# Editing a nanobody against an archaeal DNA ligase D 3'-phosphoesterase domain-containing protein

Target sequence: MKSKFVIHEHFSKRKHFDFRFEVGDHLESYAIPKEFPIDSTKRLAVFVGLRPLSALTFEGIIEEGSYGAGKIVIWDSGDIEFSENTDKKKHFILYGNKIKGEFSMINFKDKNWLLSKKD

Starting nanobody, numbered sequentially like the target: QVQLQESGGGLVQPGGSLRLSCAASGDFSSIKEVGWYRQAPGHQRELVAVKDPAFPPVYTESVKGRFTISRDNARKMVYLQMNSLKPEDTAVYYCNAESREISEDSVDIDEYWGQGTQVTVSS

In silico complex, binder last:
Amino acid sequence: MKSKFVIHEHFSKRKHFDFRFEVGDHLESYAIPKEFPIDSTKRLAVFVGLRPLSALTFEGIIEEGSYGAGKIVIWDSGDIEFSENTDKKKHFILYGNKIKGEFSMINFKDKNWLLSKKD
Amino acid sequence: QVQLQESGGGLVQPGGSLRLSCAASGDFSSIKEVGWYRQAPGHQRELVAVKDPAFPPVYTESVKGRFTISRDNARKMVYLQMNSLKPEDTAVYYCNAESREISEDSVDIDEYWGQGTQVTVSS
Repeated sequence: MKSKFVIHEHFSKRKHFDFRFEVGDHLESYAIPKEFPIDSTKRLAVFVGLRPLSALTFEGIIEEGSYGAGKIVIWDSGDIEFSENTDKKKHFILYGNKIKGEFSMINFKDKNWLLSKKD
Repeated sequence: QVQLQESGGGLVQPGGSLRLSCAASGDFSSIKEVGWYRQAPGHQRELVAVKDPAFPPVYTESVKGRFTISRDNARKMVYLQMNSLKPEDTAVYYCNAESREISEDSVDIDEYWGQGTQVTVSS
């Protein structure tokens, strides 16, 4: 089944990426402190909760005085196709403009996941 | 450090309304996500509503259109307006807040919970 994803670049006090993808009628959101992986390098992805589907196309500025103040832009977006999506493992294909290919996420502690590109 | 205290629970008839309040003390400006959860006897705690500053709220399906979460940063308050209450909404309601520290190679999450406030909708 094909769903949508977005990778946001968040220009805040600590620049990071947010990886968000559709599960049912919401998005799951993962904060990635380093760059989104383009090879088998493992990257920390931390589950940070749910977001509404409207976040798939969001770009904007969060005002000063709120947590996460700064600029949010879409770094990449497209289709995501899961072959596995459980609480412990995710395997999926990304069909983005920048990011393409097969990826895995493995939960290793609480909200912490390791994200990497396969192959 | 943040401390949360809920109020506004009580006994109400079906179809009635309640407004839950959650007062925060401490560094509320460090809080990114706020939410409401509920737990009925014999059930797991479940999400009711969550709000991130950048996005519209997310609600669990059973409360969509009936409940509204809101946040007042100046007063350090989180609210849950509950309309058209049903016996199935009977639960202890907990206010939740999450702060986040992102560094070069980590994301540290601190969660804060209130003590809970009982909502009882008579059958």

All structures and binding outcomes here are computational predictions; none has been measured.

## Phenylalanine in place of Pro57, serine in place of Glu111

The starting nanobody is the first template. Its Pro57, in CDR2, grazes target Pro52, while Glu111, in CDR3, forms a salt bridge with target Lys111. Where both edits are made, predicted affinity slips.

Phe57 still only grazes, and Ser111 finds no lasting partner. Elsewhere, binder Asp52 stops packing against target Arg51, and binder Val107 reaches target Ala31. The lost salt bridge is a plausible cause, but the edits' effects cannot be separated. Neither is kept.

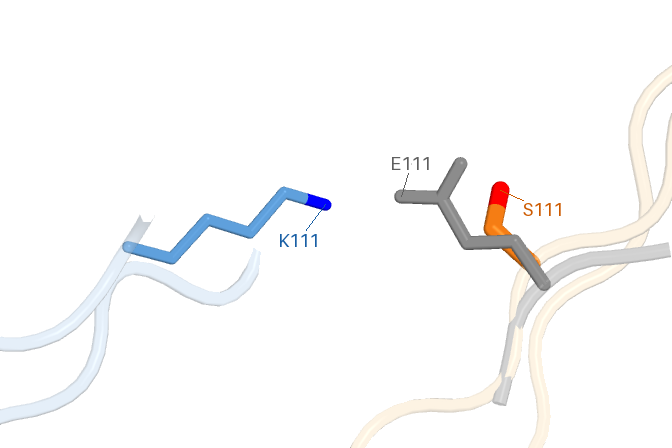
Serine in place of Glu111 near target Lys111, with the old side chain gray, the new one orange and target residues blue. Here and below, any dashes link polar atoms that lie close in one sampled model; a bond that most other predictions lack is treated as absent in the text.

## Asparagine in place of Pro53

Pro53, in CDR2, makes only glancing contact with target Tyr67. The binder is changed by this one edit, and the prediction is enhanced binding.

Asn53 hydrogen-bonds to the backbone of Tyr67. Proline has no hydrogen-bond donor, so the amide probably helps by engaging this target loop. The mutant becomes the template.

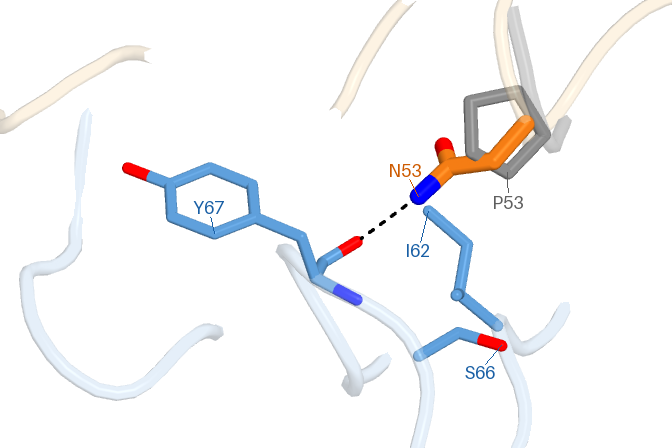
Asparagine in place of Pro53, beside target Ile62, Ser66 and Tyr67.

## Alanine in place of Ser106

Ser106, in CDR3, brushes target Pro33 and Leu44. Following the edit, the modelled complex is about equally stable.

Alanine brushes the same residues, suggesting that the hydroxyl contributes little. The template retains serine.

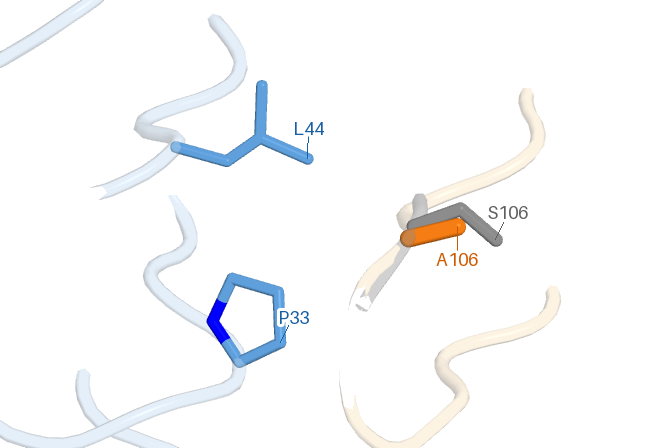
Alanine in place of Ser106, beside target Pro33 and Leu44.

## Asparagine in place of Lys32, arginine in place of Ser103

Lys32, in CDR1, rests against target Tyr67, near the similarly charged target Arg51. Ser103, in CDR3, skims target Arg14 and Pro33. When both edits are introduced, the complex is predicted to be tighter.

Asn32 meets Tyr67 only lightly, Arg103 remains peripheral, and binder Arg100 stops packing against Tyr67. Less repulsion from Arg51 may explain the gain, although neither edit is tested alone. Both enter the template.

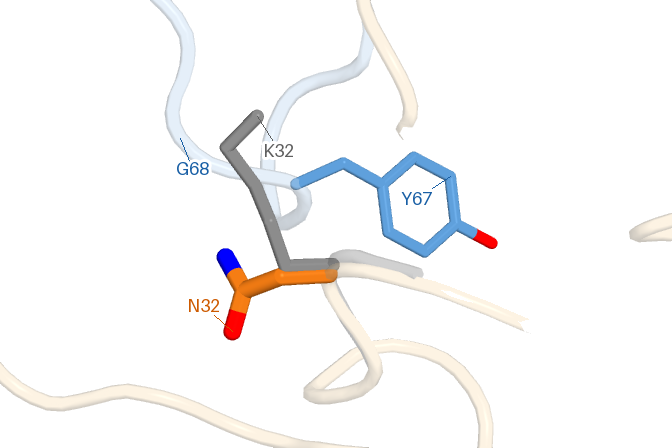
Asparagine in place of Lys32, beside target Tyr67 and Gly68.

## Glutamine in place of Arg100

Arg100, in CDR3, lies against target Val48 and brings positive charge near target Arg51. With glutamine here, computed affinity is essentially preserved.

Gln100 packs against Val48 and target Tyr67, and its backbone hydrogen-bonds to Tyr67. Why these contacts and the removal of like charge bring no gain is unclear. The template is unchanged.

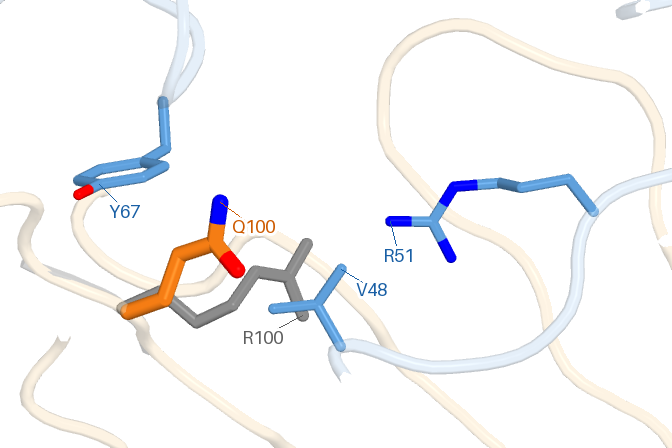
Glutamine in place of Arg100, among target Val48, Arg51 and Tyr67.

## Threonine in place of Pro57

Binder Pro57 has just its light contact with target Pro52. What follows from this edit is a large impairment of predicted binding.

Thr57 has no persistent target contact, while binder Val58 picks up target His26. These small changes hardly explain the loss; perhaps threonine, branched next to the backbone, reshapes CDR2. Proline stays.

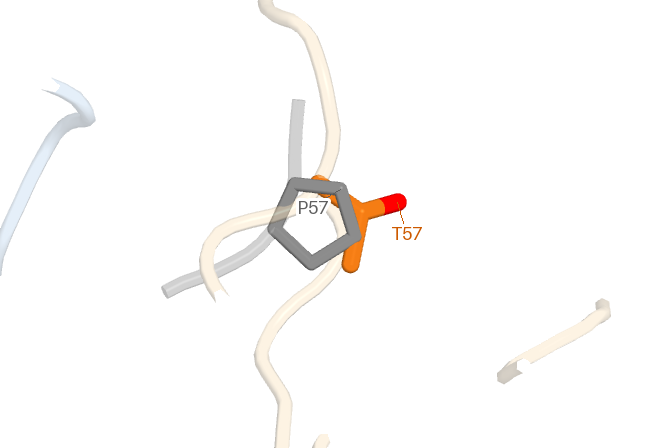
Threonine in place of Pro57, with no target residue near enough to be drawn.

## Threonine in place of Val107

Val107, in CDR3, sits against target Pro33 and Val46. Following the edit, the modelled complex is much less stable.

Thr107 holds Val46 but loses Pro33. Binder Glu104 gains contact with target Lys34, but binder Ile102 leaves target Arg14 and His16, and binder Glu33 loses its salt bridge to target Arg51. Threonine is about valine's size, so the likely problem is a hydroxyl on a nonpolar patch. The edit is dropped.

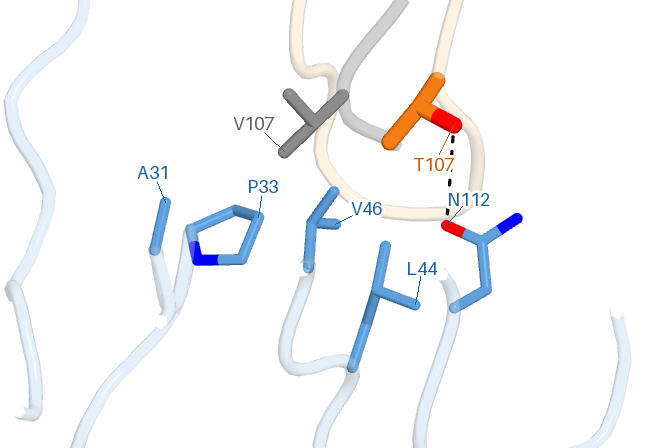
Threonine in place of Val107, with target Ala31, Pro33, Leu44 and Val46.

## Glycine in place of Asp52

Asp52, in CDR2, packs against target Arg51 and forms a salt bridge with it. When glycine is introduced, the predicted complex is weaker.

Gly52 makes no lasting target contact. Losing the charge pair probably accounts for this, and added backbone flexibility may contribute. The template keeps aspartate.

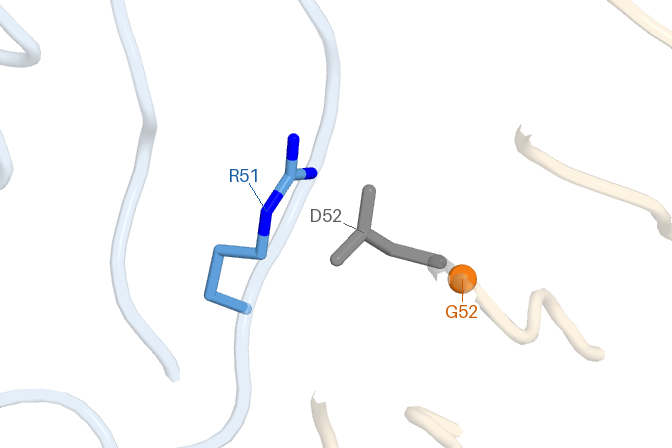
Glycine in place of Asp52, near target Arg51.

## Tyrosine in place of Glu104

Glu104, in CDR3, lies at the fringe of target Arg14, Pro33 and Lys34. Where this edit is made, expected affinity holds roughly steady.

Tyr104 leans on Lys34, but binder Asn53 loses its hydrogen bond to target Tyr67. The changes may cancel, and the edit is not adopted.

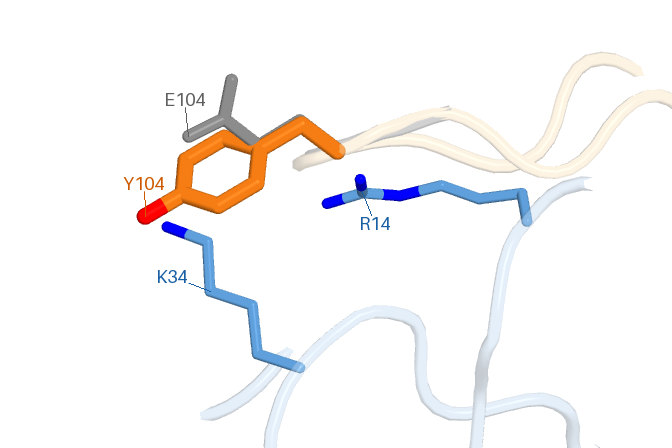
Tyrosine in place of Glu104, beside target Arg14 and Lys34.

## Histidine in place of Asp105

Asp105, in CDR3, lightly touches target Lys34 and Leu44. The edit has no appreciable net effect on predicted binding.

His105 is just as loosely engaged, so negative charge seems dispensable here. The template stands.

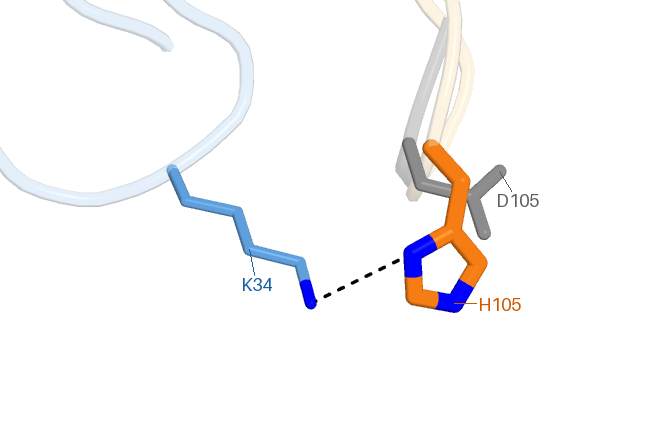
Histidine in place of Asp105, beside target Lys34.

## Asparagine in place of Glu33

Glu33, in CDR1, forms a salt bridge with target Arg51. Following the edit, the computed complex is more stable.

Asn33 hydrogen-bonds to Arg51 and to the backbone of target Val48. Binder Asn53 also settles against target Ile62 and Ser66, and framework Asn73 of the binder hydrogen-bonds to Ser66. An amide both donates and accepts hydrogen bonds, and this network apparently outweighs the salt bridge. The mutant becomes the template.

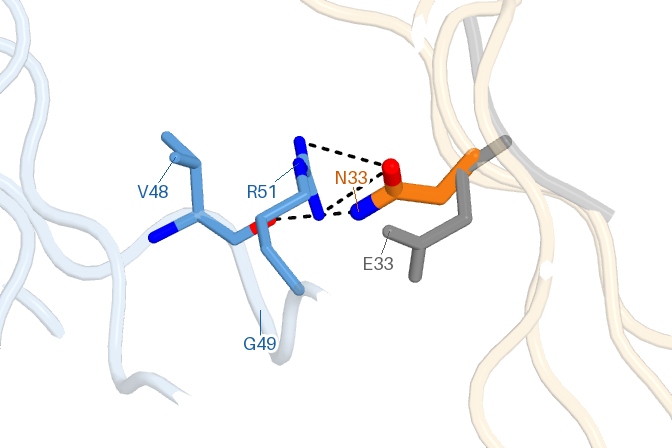
Asparagine in place of Glu33, beside target Val48, Gly49 and Arg51.

## Arginine in place of Asn33, glutamine in place of Arg100

Binder Asn33 bonds to target Val48 and Arg51. Binder Arg100, near Arg51, now packs against Val48 and target Tyr67, with a backbone hydrogen bond to Tyr67. When both edits are introduced, the predicted complex is far weaker.

Arg33 gives up the hydrogen bonds and sets positive charge beside Arg51, a likely source of repulsion. Gln100 holds Tyr67 but not Val48, and the binder's recent contacts with target Ile62 and Ser66 disappear. The pair is discarded.

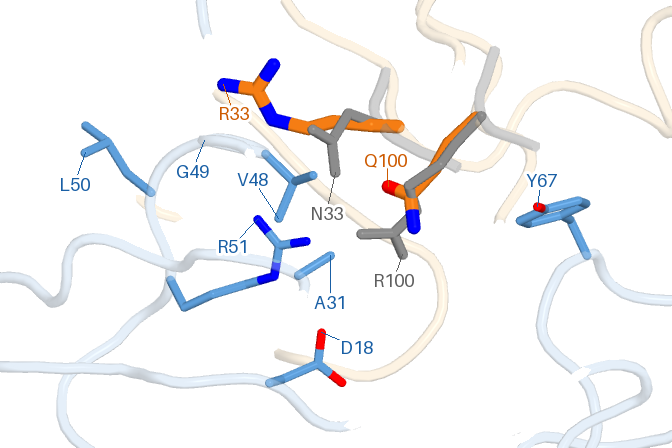
Arginine in place of Asn33 and glutamine in place of Arg100, with target Val48, Arg51 and Tyr67.

## Glutamine in place of Arg100, with Asn33 present

Binder Arg100 again starts against target Val48 and Tyr67, close to Arg51. Where this edit alone is made, predicted affinity climbs.

Gln100 preserves the packing and backbone hydrogen bond without the like charge, though binder Asn53 loses target Ile62. The comparison points to Arg33 as the previous mutant's liability. Glutamine made little difference while binder Glu33 was present, perhaps because that acid offset the charge of Arg100. An edit's value can depend on its neighbours. This mutant becomes the template.

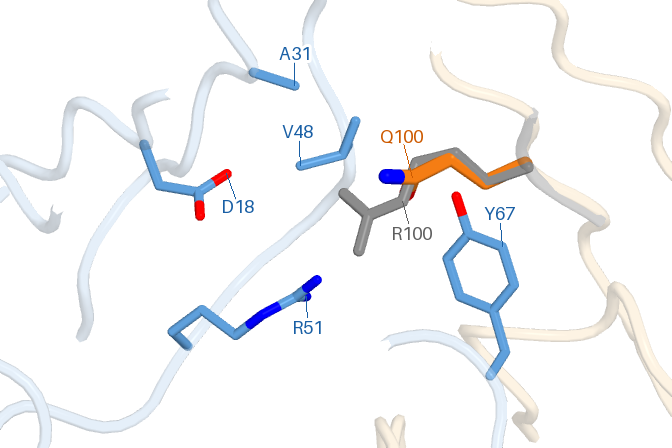
Glutamine in place of Arg100, surrounded by target Asp18, Ala31, Val48, Arg51 and Tyr67.

## Alanine in place of Pro57

Binder Pro57 still only skirts target Pro52. This edit leaves modelled binding about where it was.

Ala57 makes the same faint contact. The proline ring therefore seems unnecessary, and threonine's penalty may reflect its branching or polarity. The template keeps proline.

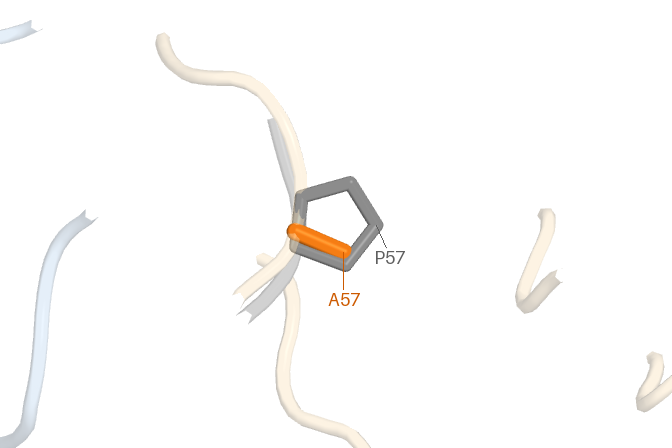
Alanine in place of Pro57, with no target residue within drawing range.

## Isoleucine in place of Val107

Binder Val107 covers target Pro33 and Val46. Following the edit, the complex is predicted to be about as stable as before.

Ile107 keeps both and extends to target Ala31. Set beside the threonine mutant, this suggests that nonpolar character matters more than extra bulk. Valine is retained.

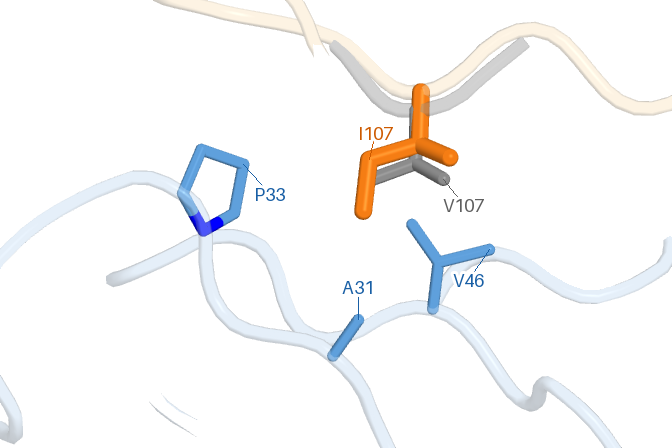
Isoleucine in place of Val107, against target Ala31, Pro33 and Val46.

## The resulting design

The best design carries Asn32, Asn33, Asn53, Gln100 and Arg103. It is predicted to bind far better than the starting nanobody, with a confidently modelled interface.

Final sequence: QVQLQESGGGLVQPGGSLRLSCAASGDFSSINNVGWYRQAPGHQRELVAVKDNAFPPVYTESVKGRFTISRDNARKMVYLQMNSLKPEDTAVYYCNAESQEIREDSVDIDEYWGQGTQVTVSS

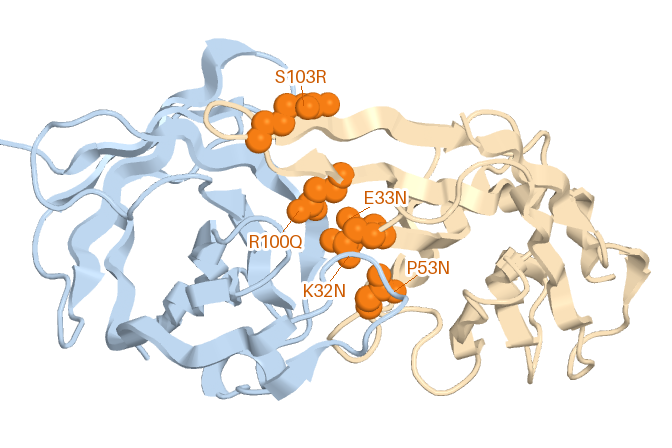
The final complex, with the target pale blue, the binder pale orange and side chains that differ from the start as orange spheres.

## What this target wants from a binder

Around target Arg51, the predictions favor aspartate at binder position 52 and neutral amides at 33 and 100. They also favor asparagine at 53, which reaches the backbone of target Tyr67. Asn32 and Arg103 are supported only as a pair.

Nonpolar contacts carry much of the remaining interface. Valine or isoleucine at binder position 107 suits target Pro33 and Val46. Binder Phe55 and Val58 pack around target Arg51 and Pro52, and binder Ile102 against target Arg14 and His16. Binder Glu98 and Glu111 pair with target Lys111, and binder Lys64 with target Asp25, though none of these packing or charged residues beyond position 107 is tested by a single edit.

The predictions disfavor positive charge near target Arg51, especially at binder position 33, as well as glycine at 52 and threonine at 57 or 107. Alanine is tolerated at 57, and the edits tried at 104 through 106 make little predicted difference.